Client: The target is Proteophosphoglycan from Pseudomonadota.

Target sequence: MLQLSLDDIRAGAERARGGGLPPVERWDPPLSGDIDIRIARDGTWYHEGGSIERLELVQLFASLLKREKDEYFLVTPVEKWRIEVEDAPFVAVALQAETDERGDSRLVFTTNTGDQVVAGPDHPLRVSVDPDSAEPSPYLLVRRNLEALLSRPVFYQLAELAVPGPSGTTYGVTSQGVFFPLA

Starting minibinder: MSEEEVRRKIEEMVEELVEEVPELGLKNAIKALLEMERKYEHVLSDEIEEVLTDMAYYDLYKLIKENEEKR

Computed backbone of the complex, before any changes:
């Protein structure tokens, strides 16, 4: 059969998923312009005002995210399109506290895009505090320089696990042998 | 929706997505993929949703590869 078949399309899609994330960090094309995509604070993606409901499409588009300082883009090797991100490009929507085989704590977060990320040296937690409201905003590094904002329920879960830090002046959590201050 | 109607919708999607989307730039490819999903929203079954998703991955992967060759 010489025509493109559904089997060929499915095989190509499987290769795309199985090949890992596109190497967006290697691509530095000139700015092409803006694309009307907004990632809301709750993690919902909008295109031209309409929400993108299908998780796997959001996952596909998110694989092309590149952050430069506080600006966000979708990129290919030759294109760079600016998008709007209200806070963070990901949201951590679940937390599972585990103990590994050695007895060490593991804090496993799940993002709204289905990534599972273990807080630790490669994926630090940080908390910023709004100077006006004093409201804390907790973030987890997901990949490269892209962060997830922890949802309020996840942050409350995390705060209940907090203990005094080694210095005695902070409260925080430990994951993969690293203490992360929360307050 | 009958099996025949699902097959016909799948064949329409293959023709439209394969012919147009990989030739577009990223911005227009995203718009086309999302418009296609809206076009078939009223006939969405699990099978059609899977095909639309697979086609989106196929098309964007192909677009990226062709962009690498142009770089």
């Amino acid at each position: 059969m010489l025509q493109l078949s559904l089997d060929d399309i499915r095989a190509g899609a499987e290769r795309a998923r199985g090949g890992g994330l596109p190497p967006v960090e290697r691509w530095d094309p000139p700015l092409s312009g803006d694309i009307d995509i907004r990632i809301a604070r709750d993690g919902t993606w909008y295109h031209e005002g309409g929400s993108i409901e299908r998780l796997e499409l959001v996952q596909l588009f998110a694989s092309l995210l590149k952050r430069e300082k506080d600006e966000y883009f979708l990129v290919t090797p030759v294109e760079k399109w600016r998008i709007e991100v209200e806070d963070a490009p990901f949201v951590a929507v679940a937390l599972q506290a585990e103990t590994d085989e050695r007895g060490d704590s593991r804090l496993v977060f799940t993002t709204n895009t289905g990534d599972q990320v273990v807080a630790g040296p490669d994926h630090p937690l940080r908390v910023s505090v709004d100077p006006d409201s004093a409201e804390p905003s907790p973030y987890l590094l997901v990949r490269r320089n892209l962060e997830a904002l922890l949802s309020r329920p996840v942050f409350y879960q995390l705060a209940e696990l907090a203990v005094p830090g080694p210095s005695g002046t902070t409260y925080g959590v430990t994951s993969q042998g690293v203490f992360f201050p929360l307050a | 929706m009958s099996e025949e109607e699902v097959r016909r919708k799948i064949e329409e999607m293959v023709e439209e997505l394969v012919e147009e989307v990989p030739e577009l730039g990223l911005k227009n490819a995203i718009k086309a993929l999302l418009e296609m999903e809206r076009k078939y929203e009223h006939v969405l079954s699990d099978e059609i949703e899977e095909v639309l998703t697979d086609m989106a991955y196929y098309d964007l992967y192909k677009l990226i590869k062709e962009n690498e060759e142009k770089r």

Consultant: All structures and binding effects here come from computed models of the complex, not from measurements.

Client: What does V14Q+K27M+E37D+N67Y do to the starting binder?

Consultant: It is predicted to bind far worse, and the binder cannot be placed reliably. In the starting design, V14 touches target L6 and I9, K27 hydrogen-bonds to the backbone of target D34, E37 pairs with target R54, and N67 hydrogen-bonds to target T76. With no dependable new structure, no single replacement can be blamed.

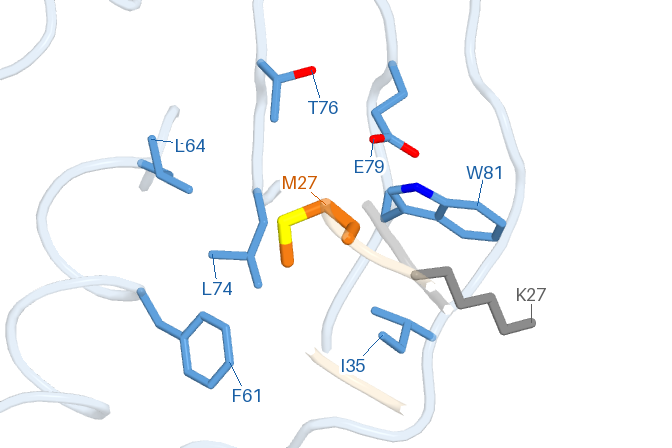
K27M near target I35, E79 and W81, with the old side chain gray, the new one orange and target residues blue. The close-ups each come from a single predicted structure, whose polar contacts are dashed; only those that persist from model to model count as bonds in the text.

Client: What about K27A alone?

Consultant: That is expected to hurt badly. Alanine, on the binder's second helix, still touches target I35 and W81, but cannot make lysine's hydrogen bond to the target D34 backbone. The salt bridge from binder K31 to target E48 also disappears. Lysine probably suits this site because its carbon chain lies against nonpolar residues while its amine reaches the backbone.

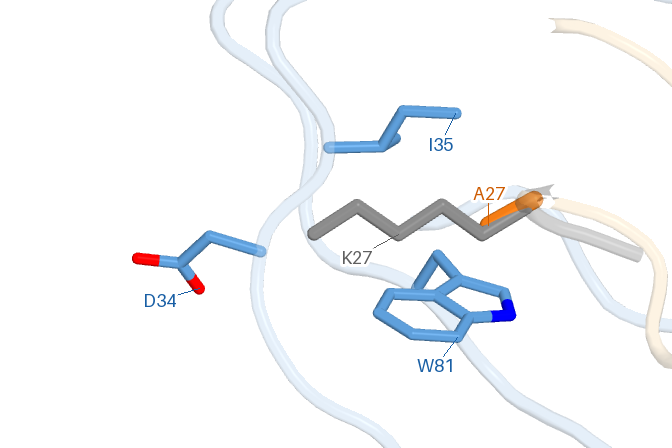
K27A beside target D34, I35 and W81.

Client: How does E49L+T53S+M55F+Y58F fare, on the third helix?

Consultant: It is strongly disfavored by the calculation, so the starting design remains the current lead. The phenylalanines keep their predecessors' contacts around target I9. However, binder positions 49 and 53 stop hydrogen-bonding to target R54, with S53 turning to target R17, and binder E37 loses its salt bridge. A looser hold on R54 may be the cost, though the replacements are not separated.

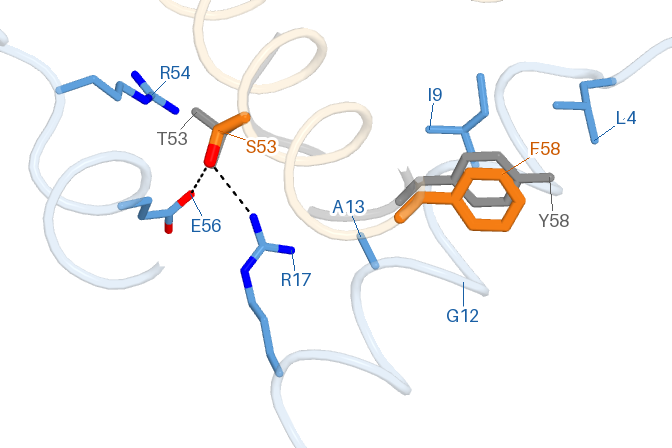
Y58F and T53S with target L4, I9, R17 and R54.

Client: And I64L, further along that helix?

Consultant: This is predicted to strengthen binding, and it becomes the current lead. Isoleucine touches only target W27, whereas leucine also reaches target P22, L64 and T76. The side chains are the same size, but leucine branches further from the backbone, which seems to fit this largely nonpolar patch better. Binder R71 also gains a hydrogen bond to the backbone of target R26.

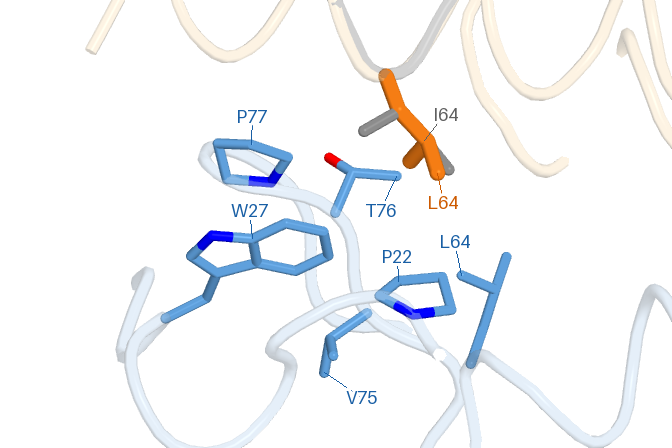
I64L among target P22, W27, L64 and T76.

Client: With I64L carried forward, what does V18W+K31N+E49Y+E68Y do?

Consultant: Predicted binding is much weaker. Binder Y68 gains contacts with target P23, R26 and W27, but the bulky W18 loses valine's packing against target L4 and I9. Binder N31 hydrogen-bonds to target H47 in place of lysine's salt bridge to target E48, and position 49 loses its backbone hydrogen bond to target R54. The losses apparently outweigh the new aromatic packing.

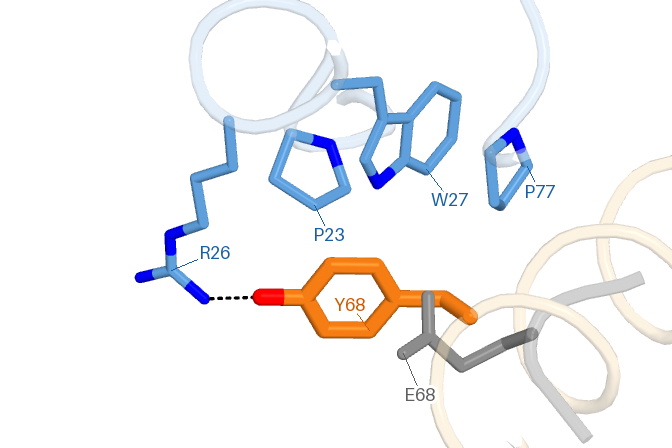
E68Y with target P23, R26, W27 and P77.

Client: What happens with T53D?

Consultant: On its own, it is expected to hurt considerably. Threonine's hydrogen bond to target R54 becomes a salt bridge, but the aspartate also sits near the negative target E56. Elsewhere, binder K31 loses its pairing with target E48, and binder N67 its hydrogen bond to target E79. Repulsion and these distant losses may both contribute in this setting.

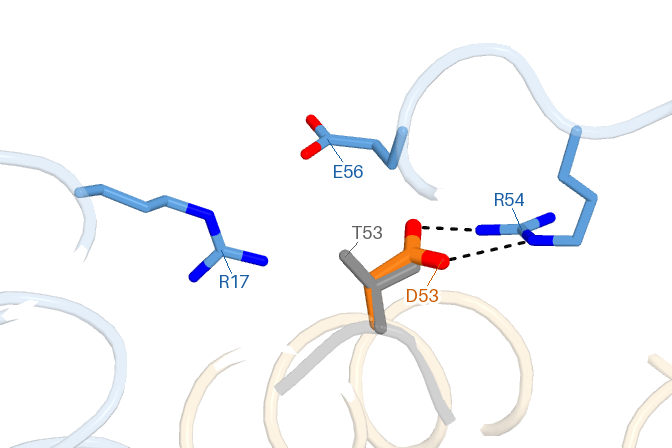
T53D near target R17, R54 and E56.

Client: How about K27R+E37Y+E50T+L63F?

Consultant: The calculation strongly disfavors it. Binder R27 still lies against target I35 and W81 but lacks the bond to the target D34 backbone, so positive charge alone does not seem to reproduce lysine's fit. Binder Y37 touches target R54 and L57 without a salt bridge, F63 rests on target T76, and T50 has no lasting contact. Binder N67 also loses its hold on T76, leaving several possible causes.

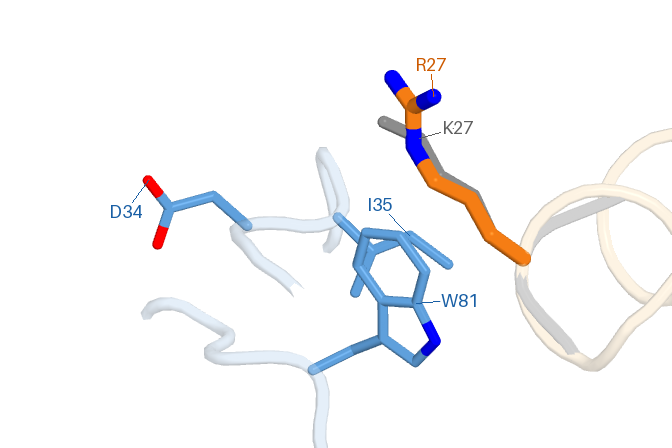
K27R beside target D34, I35 and W81.

Client: What comes of E37R+Y57N+Y58D+L60S?

Consultant: It is predicted to bind far worse, with no trustworthy arrangement of the complex. In the current lead, binder Y57, Y58 and L60 cover a nonpolar surface that includes target L4, I9, A13, L60 and L64. Small polar side chains would probably cover it poorly, and binder R37 would put a positive charge beside target R54.

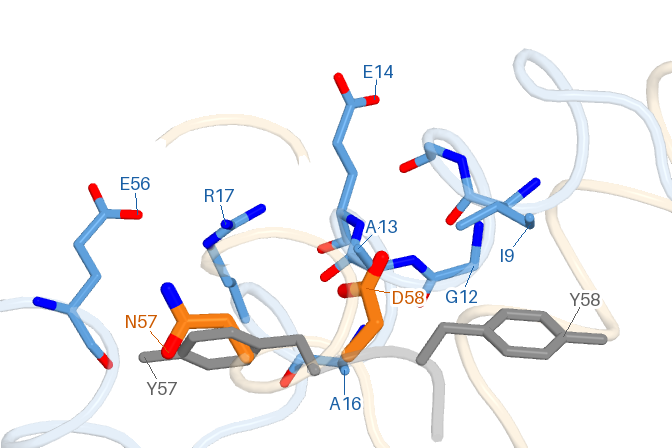
Y57N and Y58D laid onto the earlier design's pose, near target I9, A13, R17 and E56.

Client: And E37W by itself?

Consultant: Predicted binding is about unchanged, so it is not kept. Tryptophan gives up glutamate's salt bridge but lies against target R54 and L57, while binder E49 trades its backbone hydrogen bond for a salt bridge to R54. The new packing and the substitute charge partner plausibly balance the losses.

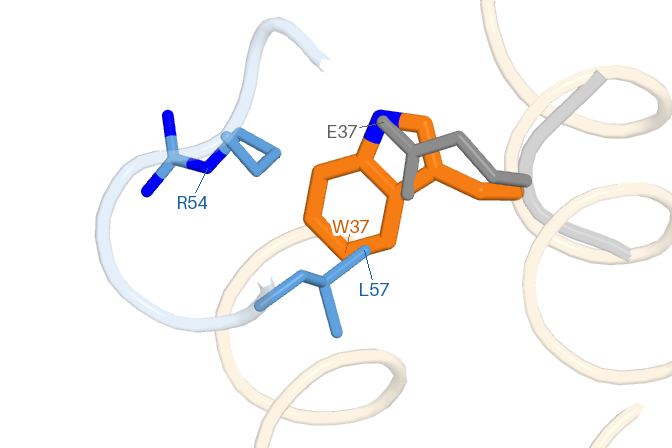
E37W with target R54 and L57.

Client: What does the round with I48V+Y57W+L60I+N67L show?

Consultant: It is expected to hurt. Binder W57 preserves tyrosine's hydrogen bond to the target E56 backbone and much of its packing, and position 48 stays out of contact. But binder I60 no longer reaches target L64, and L67 cannot make asparagine's hydrogen bonds to target T76 and E79. Those losses are plausible causes, though neither is isolated.

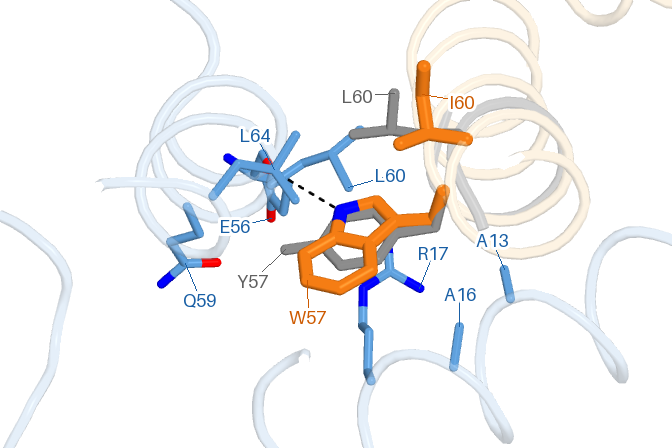
Y57W and L60I among target A13, R17, E56, L60 and L64.

Client: What about E19R+D54Y+Y57F+N67D?

Consultant: This set is predicted to weaken binding greatly, and the binder shifts on the target. Binder Y54 lacks aspartate's salt bridges to target R10 and R17, and F57 lacks the hydroxyl for bonding to the target E56 backbone. Binder R19 and D67 make no stable contact. Removing several polar anchors together may be what lets the binder move.

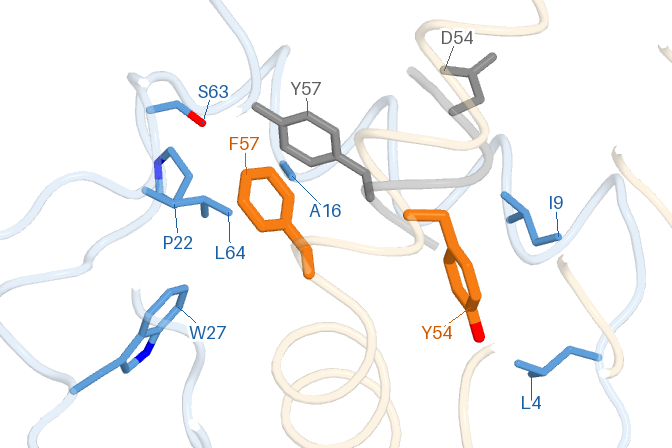
Y57F and D54Y, with the old binder laid onto the new pose, near target I9, A16 and L64.

Client: Does R7L, on the first helix, change anything?

Consultant: It is predicted to bind worse. Neither side chain has a steady contact with the target, and the only noted loss is between binder I10 and target L6. The contacts do not really explain this result.

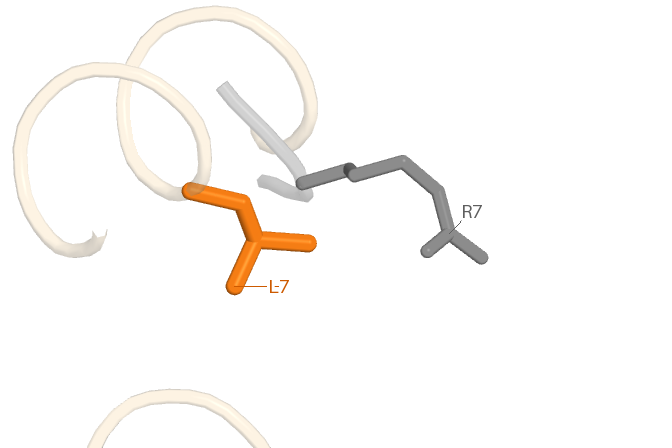
R7L, with no target residue close enough to draw.

Client: How does E49A+T53S+N67E+E69K do?

Consultant: It is heavily disfavored by the calculation. Binder positions 49 and 53 again lose their hydrogen bonds to target R54, with S53 turning to target R17. Binder E67 touches only target P77, without asparagine's hydrogen bonds, and K69 stays out of contact. The first helix also loses packing against target L4, L6 and I9, so the damage appears widespread.

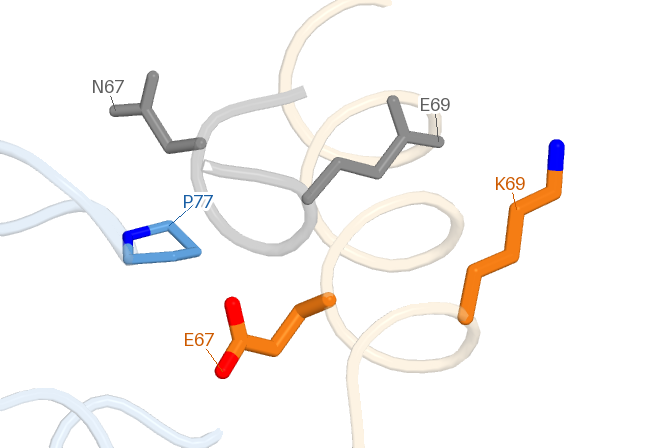
N67E and E69K, with the old binder laid onto the new pose and target P77 drawn.

Client: And K31V+D54E+Y61R+E68Q?

Consultant: It is expected to hurt severely, and no reliable binding geometry emerges. Valine cannot replace binder K31's salt bridge to target E48, and arginine brings charge where binder Y61 meets the nonpolar target A16, P22 and L60. Glutamate at binder position 54 keeps the charge but may be too long for target R10 and R17. These are only inferences from the current lead's contacts.

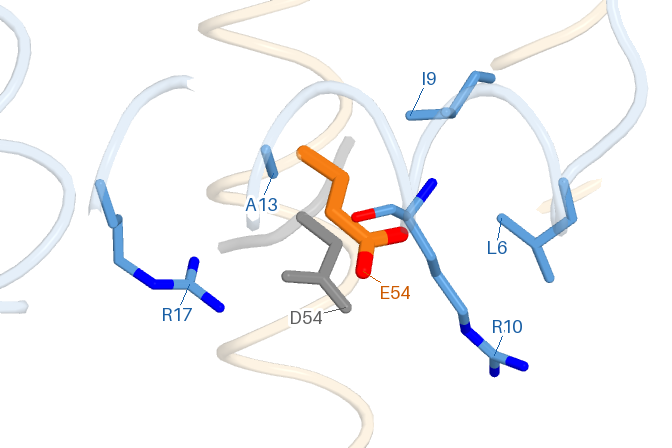
D54E near target R10, A13 and R17.

Client: What is the effect of E19W?

Consultant: The calculation finds little difference, and the current lead stands. Binder E19 touches target M1, while tryptophan merely grazes target L2. A large ring seems to add little at this edge of the interface.

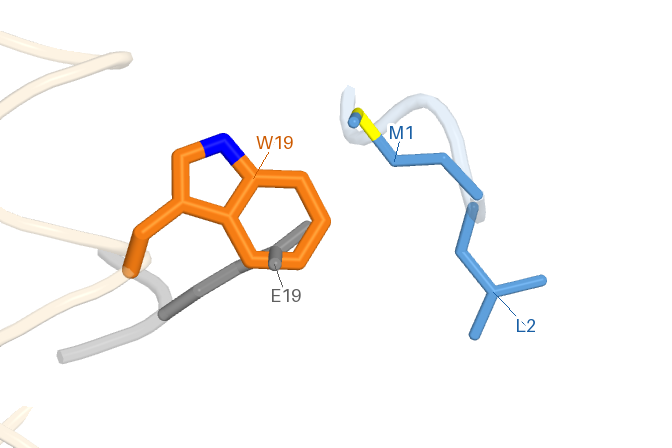
E19W beside target M1 and L2.

Client: What about E37W+V51L+T53D+N67E?

Consultant: Together they are predicted to strengthen binding, and all are kept. Binder W37 lies against target R54 and L57, while binder D53 and E49 form salt bridges with R54. Binder L51 keeps valine's contact with target L6, and E67 hydrogen-bonds to target T76. Like charges remain close, with binder D53 near target E56 and binder E67 near target E79.

Since T53D alone is strongly disfavored and E37W alone is neutral, context evidently matters. Tryptophan may position R54 for the nearby acids, but no single replacement can take the credit.

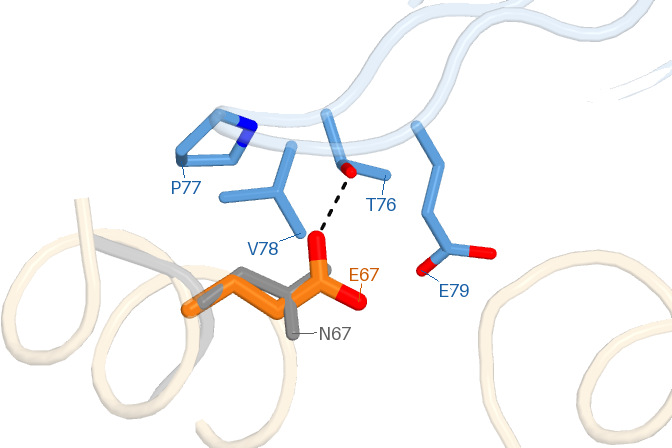
N67E with target T76, P77, V78 and E79.

Client: Which design is best overall?

Consultant: The one carrying E37W+V51L+T53D+I64L+N67E, which is predicted to bind far better than the start and has a confidently modelled interface.

Final sequence: MSEEEVRRKIEEMVEELVEEVPELGLKNAIKALLEMWRKYEHVLSDEIEELLDDMAYYDLYKLLKEEEEKR

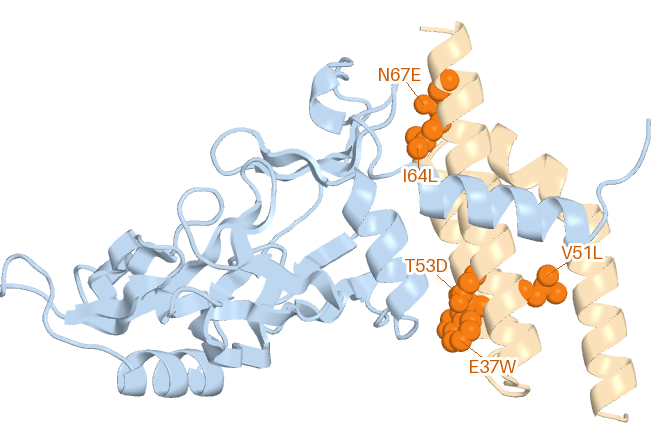
The whole final complex, with the target pale blue, the binder pale orange and side chains that differ from the start as orange spheres.

Client: So what does this target want from a binder?

Consultant: The predictions favor a nonpolar core bordered by precisely placed polar groups. On the binder's second helix, L26, I30 and L34 cover the surface around target I35, F61 and W81, though they are never varied. On the third, aromatic Y57, Y58 and Y61 and aliphatic L60 continue the packing. Leucine is favored over isoleucine at binder position 64, by target P22 and W27.

Among the binder's polar positions, the predictions favor lysine at 27 for the target D34 backbone. Evidence from combined replacements also supports lysine at 31 for target E48, aspartate at 54 for target R17, and a side chain at 67 that hydrogen-bonds to target T76. Around target R54, the favored arrangement is binder W37, E49 and D53 together.

They argue against trimming binder K27, introducing D53 alone, making the nonpolar face polar, or removing several polar anchors at once. Extra bulk at binder position 19 brings no predicted gain, and even a residue without target contacts, such as binder R7, may not be free to change.